# Editing a minibinder against a putative pre-16S rRNA nuclease

The target, a putative pre-16S rRNA nuclease (possibly one domain of it) from the Rickettsiales endosymbiont of Stachyamoeba lipophora: MSLRIIVIYQDLENFKKLISLGPLIGLDIGKKKIGISISNKDLNLASPLEVIDATDLDSLHVIIQAYQPTGMIVGWPVSLDNQETEGCKFIMKVVEKINLHLNLPCFLFDERFTSKIANNFLMEFDFSRKKRHARDDKIAANILLSNFLDFFHNSV

The starting minibinder, 87 residues long: SPELVAEILDKIIKGLSARITADMTEEELKEIKEEVMKIILGEFEDELDEDTAFAYYLQAAILAVRIWRKRKREKREREMGIGGEKQ

Backbone model:
């Protein structure tokens, strides 16, 4: 069963029509772990929430019910040559599972173009501090969501 | 409480726009980033785990730089358009 096209978005204008207010949930989907972050209703602040086992989607659904997000922001790891990776196919399957009983709008956020400033900051930090934090999937999910919020406010 | 800390940080982030001007130097911008770092990593040390505190600091620092760069670009564009001002 394919996902419904109106649920999954890569075009900000169409996504904006569905989510007038937040909160938004940010998902850094990996094969072993899912990092989870949440925005405030005004879409200004991202907060890290949890890391769950990638097979524990029941916990994710509990979080979604508690926070009632208006949409999901999911990292979309397109390769430098614009090709969808094996990671993209895996992520699509997970999003499909999440939305089996929900029709929560999902924006696939291409991190290559809006993470340049964040990457520059990570490179400027103390290597030992950066190395320790880079392994925390909760931090990665928060960076993803905060980058999206900046993109949301600064796009025409 | 974590909720109270998040409310304070939301106010700090919302307030960055008022504090950052195109005329600021990198050193003045660094002073703002250090102030935010002191609050998040120092004053809230017992309220936040290290990873959450780092996430909040990184978010605020990135935003400050983006606001500053945007305003410098906008100022330069206005100055380059002096003979053909846009409204």
């Amino acid at each position: 069963m394919s996902l419904r096209i109106i649920v999954i978005y890569q075009d900000l204008e169409n996504f904006k029509k569905l989510i007038s207010l937040g909160p938004l949930i940010g998902l850094d989907i990996g094969k072993k772990k899912i990092g989870i972050s949440i925005s405030n209703k005004d879409l200004n602040l991202a907060s890290p929430l949890e890391v769950i086992d990638a097979t524990d989607l029941d916990s994710l659904h509990v979080i979604i019910q508690a926070y009632q997000p208006t949409g999901m922001i999911v990292g979309w790891p397109v390769s430098l040559d614009n090709q969808e990776t094996e990671g993209c196919k895996f992520i699509m399957k997970v999003v499909e599972k999440i939305n089996l009983h929900l029709n929560l709008p999902c924006f696939l956020f291409d991190e290559r173009f809006t993470s340049k400033i964040a990457n520059n900051f990570l490179m400027e930090f103390d290597f030992s501090r950066k190395k320790r934090h880079a392994r925390d999937d909760k931090i990665a999910a928060n960076i993803l969501l905060s980058n999206f919020l900046d993109f949301f406010h600064n796009s025409v | 409480s974590p909720e109270l800390v998040a409310e304070i940080l939301d106010k700090i982030i919302k307030g960055l726009s008022a504090r950052i001007t195109a005329d600021m130097t990198e050193e003045e911008l660094k002073e703002i980033k250090e102030e935010v770092m002191k609050i998040i990593l120092g004053e809230f040390e017992d309220e936040l785990d290290e990873d959450t505190a780092f996430a909040y600091y990184l978010q605020a620092a990135i935003l400050a730089v983006r606001i500053w760069r945007k305003r410098k670009r906008e100022k330069r564009e206005r100055e380059m358009g002096i003979g053909g001002e846009k409204q």

The site on the target combines a stretch of strand and loop, I38 to L49, with helices bearing hydrophobic F121, F125, I139 and I143 and polar N142, S146 and D150. All structures and binding outcomes here come from computation rather than experiment. Each round edits the current lead, the best design so far.

## Round 1: R to L at position 66

Binder R66, in helix 3, forms a salt bridge with target D150. How should a leucine variant rank against the starting design?

Below it in predicted binding. No reliable pose emerges, but leucine cannot pair with a carboxylate, which may explain the loss.

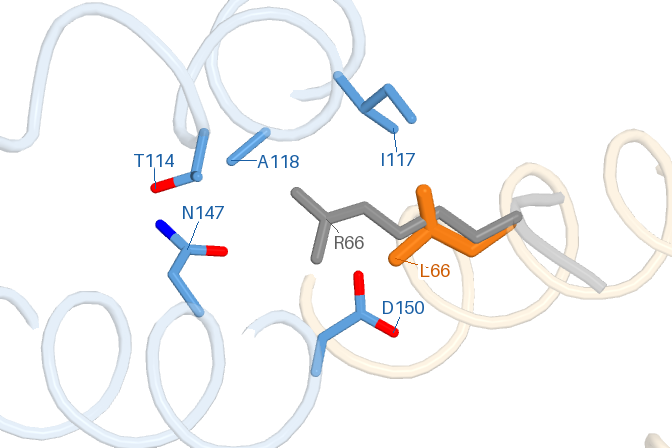
R to L at position 66, laid onto the earlier pose, with the old side chain gray, the new one orange and target residues such as I117 and D150 blue. Dashes in these pictures mark polar contacts in a single prediction; the text counts only contacts that most of the models share.

## Round 2: L to I at position 58

Binder L58, in helix 3, rests against target F121 and I143. Does an isoleucine variant bind less well?

Yes, less well, by prediction. Its placement is uncertain; branching nearer the backbone may suit this hydrophobic patch poorly.

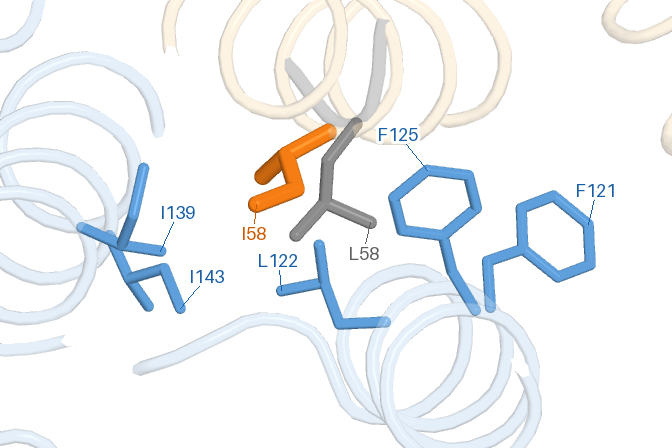
L to I at position 58, with target F121 and I143.

## Round 3: A to V at position 6, Q to H at position 59

Binder A6, in helix 1, grazes target L45. Binder Q59, in helix 3, hydrogen-bonds to the target's A46 backbone and touches S146. What is the expected outcome of valine and histidine together?

Probably diminished binding. Without a dependable pose or separate edits, neither can take the blame.

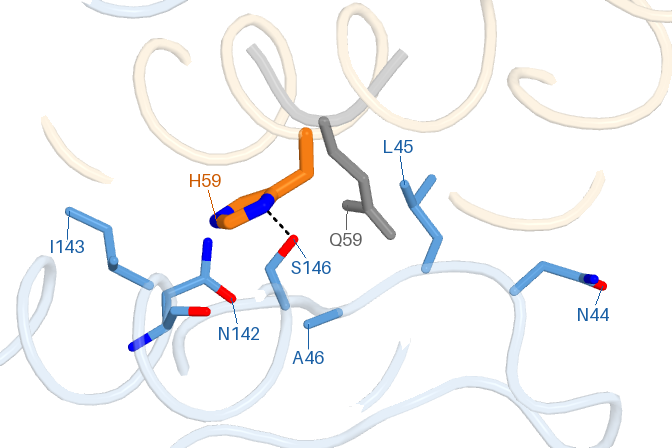
Q to H at position 59, with target A46, N142 and S146.

## Round 4: L to Y at position 63

Binder L63, in helix 3, only brushes target D150. Does tyrosine weaken the interaction?

No, the modelled interaction tightens greatly, and this becomes the current lead. Y63 lies against target L45, and the pose shifts, bringing the binder's N-terminus onto target A66 and Y67 while some other contacts lapse. The aromatic ring plausibly supports this new seating.

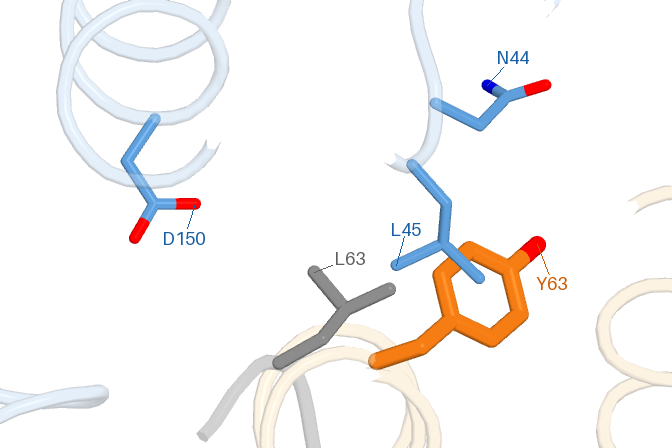
L to Y at position 63, with target N44, L45 and D150.

## Round 5: I to A at position 13

Binder I13, in helix 1, covers target N44 and L45. How would the binder fare with alanine here?

Likely far worse than the current lead. No clear pose is found; a methyl group may be too small to supply the packing this lead relies on.

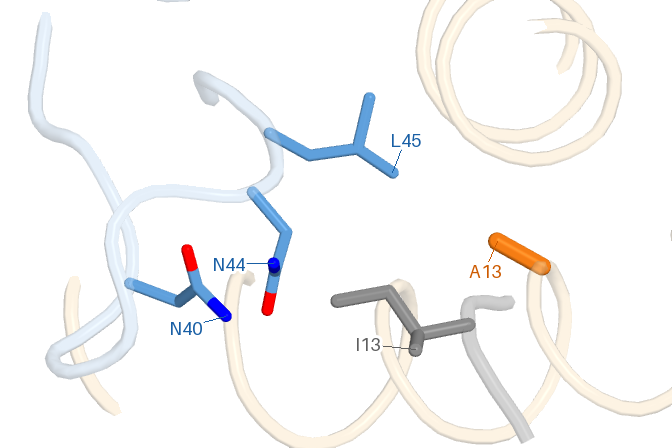
I to A at position 13, laid onto the earlier pose, with target N44 and L45.

## Round 6: A to S at position 55

Binder A55, in helix 3, sits against target P48. Is serine a gain, a loss or a wash?

A large predicted loss. S55 still meets P48 and adds a hydrogen bond to target N142, while binder S1 loses its backbone bond to target Y67. Burying a hydroxyl may cost more than the new bond repays.

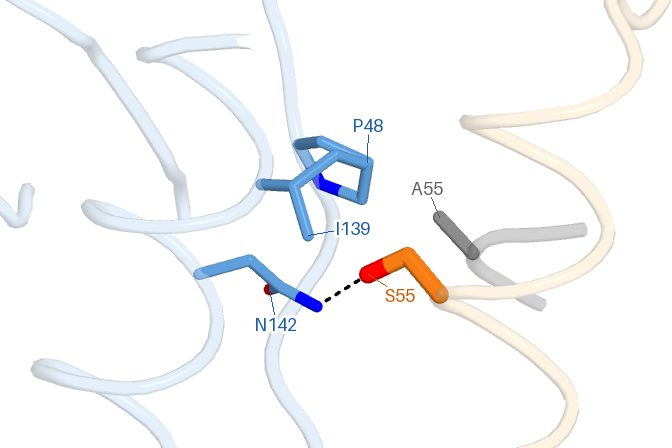
A to S at position 55, with target P48 and N142.

## Round 7: F to Y at position 54

Binder F54, in helix 3, contacts target R132 and I139. Where should a tyrosine variant rank?

About level in predicted binding, so the current lead stays. Y54 keeps I139 but leaves R132, and new packing elsewhere, on target S47 and F125, may compensate.

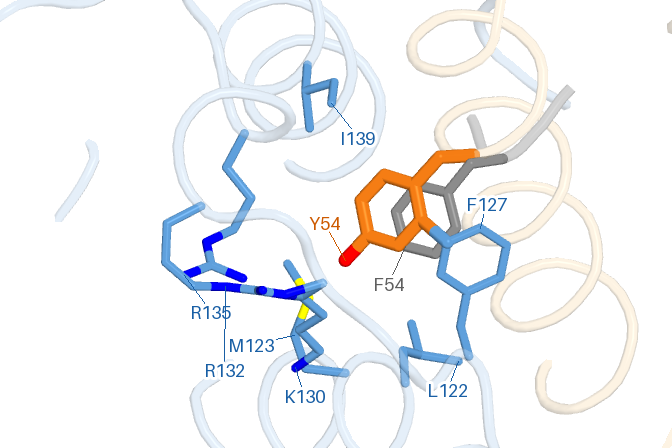
F to Y at position 54, with target R132 and I139.

## Round 8: I to V at position 62

Binder I62, in helix 3, leans on target F121. Does a valine variant bind less well?

No, it is predicted to bind about as well, and the edit is not kept. V62 meets target A118 instead, suggesting some latitude in hydrophobic size.

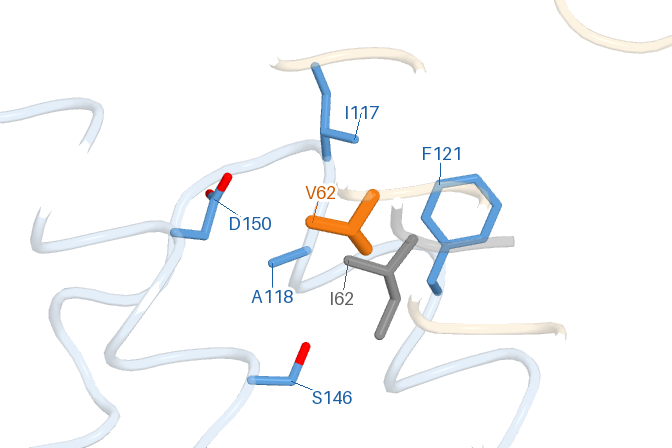
I to V at position 62, with target A118 and F121.

## Round 9: Y to E at position 63

Binder Y63 lies against target L45. What outcome is expected from glutamate?

Probably diminished binding. E63 still reaches L45, but a charged side chain is presumably a poorer partner for leucine than a ring is.

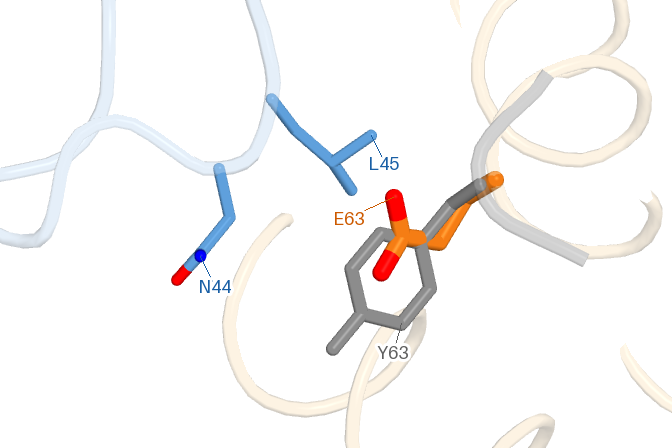
Y to E at position 63, with target N44 and L45.

## Round 10: I to K at position 13

Binder I13 touches target N44 and L45. Does lysine weaken the interaction?

Yes, severely, in the model. K13 forms a salt bridge with target D150, but the pose shifts and the binder's N-terminus leaves target A66 and Y67. The charge pair apparently cannot replace the lost packing.

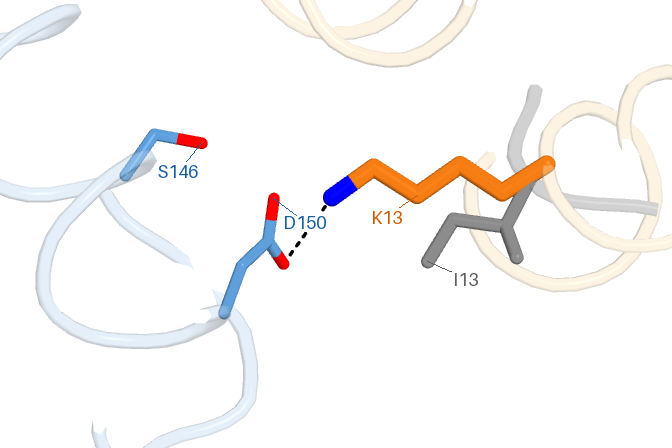
I to K at position 13, the old binder laid onto the new pose, with target S146 and D150.

## Round 11: Y to I at position 63

The ring of binder Y63 meets target L45. Were the binder to carry isoleucine, how would it fare?

Likely far worse. I63 finds no lasting contact, the pose moves, and the contacts with target A66 and Y67 disappear. Hydrophobicity alone seems insufficient without the reach to L45.

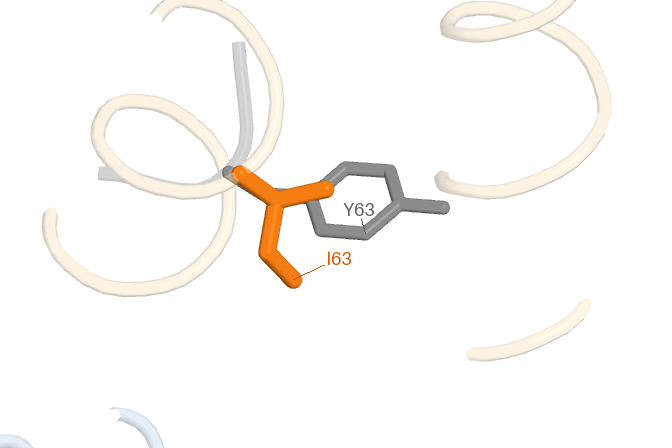
Y to I at position 63, the old binder laid onto the new pose.

## Round 12: Y to R at position 56

Binder Y56, in helix 3, lies over target S47 and P48 and hydrogen-bonds to S47. Arginine here: gain, loss or wash?

A large computed loss, with no trustworthy pose. A flexible, charged chain probably cannot reproduce the ring's fit.

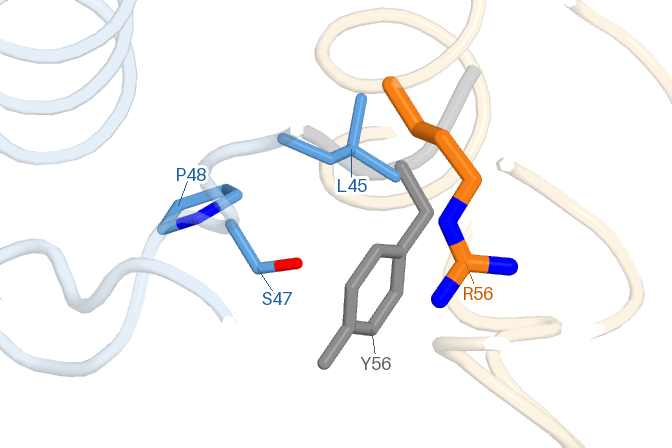
Y to R at position 56, with target S47 and P48.

## Round 13: L to I at position 9, R to L at position 66

Binder L9, in helix 1, nestles among target N40, L45, A46 and S47. Binder R66 bonds to the target's N44 backbone and pairs with D150. How should the double variant rank?

Far below the current lead, by prediction. I9 loses only A46, while L66 trades its polar links for packing against target I117. Round 1 makes the missing arginine a suspect, though I9 may contribute.

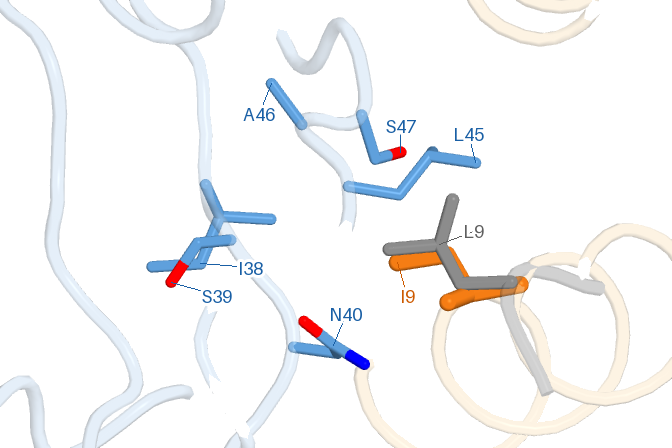
L to I at position 9, with target N40, L45, A46 and S47.

## Round 14: Y to F at position 56

Binder Y56 both packs against and hydrogen-bonds to target S47. Does a phenylalanine variant bind less well?

Yes, predicted binding drops. F56 keeps the packing against target S47 and P48 but loses the bond. The hydroxyl seems to matter, even though binder A55 gains a backbone bond to target N142.

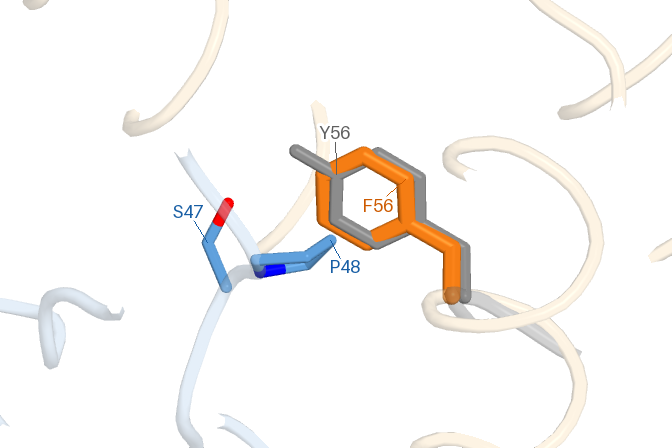
Y to F at position 56, with target S47 and P48.

## Round 15: Q to N at position 59, V to S at position 65

Binder Q59 hydrogen-bonds to the target's A46 backbone and S146, and touches L45 and N142. Binder V65, also in helix 3, contacts target F121. What is expected of asparagine and serine together?

Probably improved binding, and both edits pass into the current lead. N59 keeps those bonds and adds one to target N142, while S65 merely skims target I117. Binder A55, I62 and Y63 gain packing too. The shorter amide may fit this polar cluster better, but neither edit is tested alone.

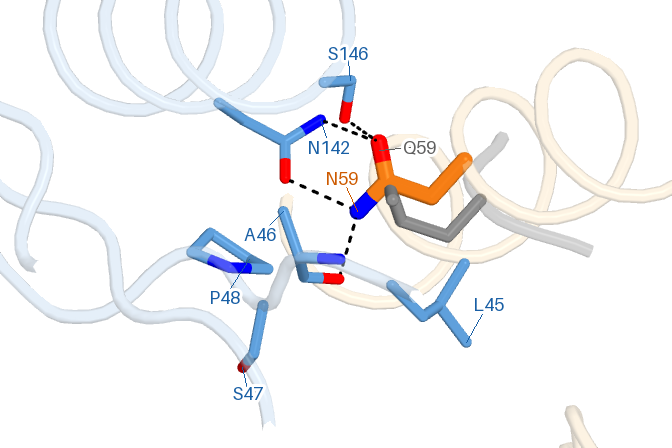
Q to N at position 59, with target A46, N142 and S146.

## Round 16: R to H at position 66

Binder R66 pairs with target D150, bonds to the N44 backbone and rests on H153. Does histidine weaken the interaction?

Yes, the modelled interaction weakens. H66 retains only H153, probably because it is too short and too weakly charged for the other links.

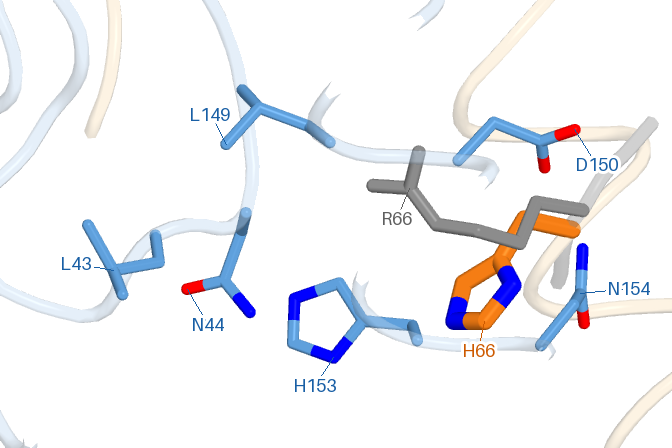
R to H at position 66, with target N44, D150 and H153.

## Round 17: I to A at position 13, N to S at position 59

Binder I13 covers target N44 and L45, and binder N59 bonds to target A46, N142 and S146. How would alanine and serine fare together?

Likely on par with the current lead, which stays. S59 preserves those hydrogen bonds, and A13 touches only N44. The contacts do not explain why alanine is tolerated here but not in round 5; the changes at binder positions 59 and 65 may matter.

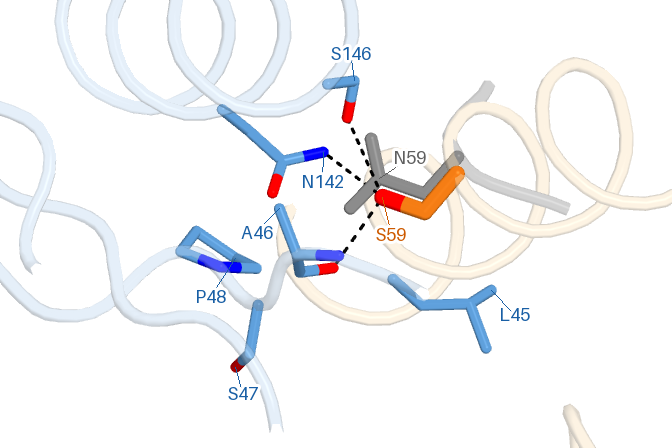
N to S at position 59, with target A46, N142 and S146.

## Round 18: E to K at position 50, R to K at position 66

Binder E50, in helix 3, forms a salt bridge with target R129, while binder R66 engages target N44, D150 and H153. Are lysines at both a gain, a loss or a wash?

A predicted loss. K50 has no stable partner, K66 makes only glancing contacts, and binder R69 loses its salt bridge to D150. Either the charge reversal or the missing guanidinium group could be responsible.

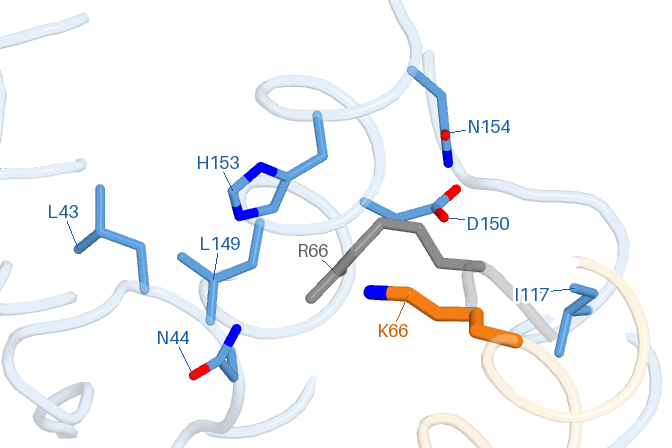
R to K at position 66, with target N44, D150 and H153.

## The resulting design

The best design comes from round 15 and is predicted to bind far better than the start. It carries L to Y at position 63, Q to N at position 59 and V to S at position 65.

Its sequence: SPELVAEILDKIIKGLSARITADMTEEELKEIKEEVMKIILGEFEDELDEDTAFAYYLNAAIYASRIWRKRKREKREREMGIGGEKQ

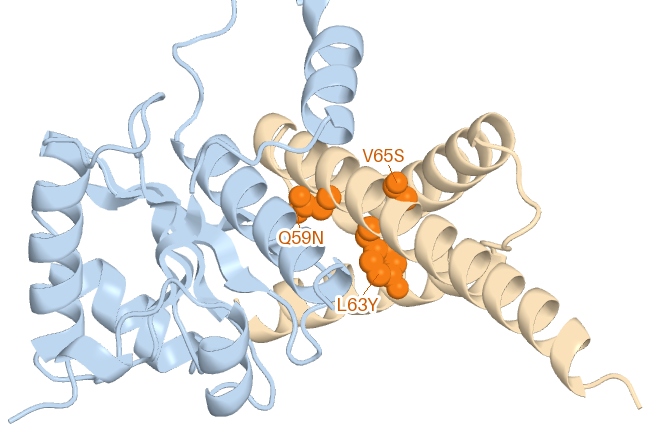
The whole final complex, target pale blue and binder pale orange, with side chains that differ from the start as orange spheres.

## What this target wants from a binder

The predictions favor close packing along target N44 to P48: tyrosine at binder position 63 to reach L45, tyrosine at 56 to cover P48 and bond to S47, and alanine at 55. Isoleucine is the safer choice at 13, where tolerance of alanine depends on context.

They also favor a compact polar residue at binder position 59, such as asparagine, bonding to target A46, N142 and S146, and arginine at 66, linking target D150 to the N44 backbone. Facing the target's hydrophobic helical patch, leucine is preferred at 58, while 54 accepts phenylalanine or tyrosine and 62 accepts isoleucine or valine.

The predictions argue against replacing binder Y56, Y63 or R66, and against serine at 55, isoleucine at 58 or lysine at 13. A new hydrogen bond or salt bridge does not by itself mean better predicted binding.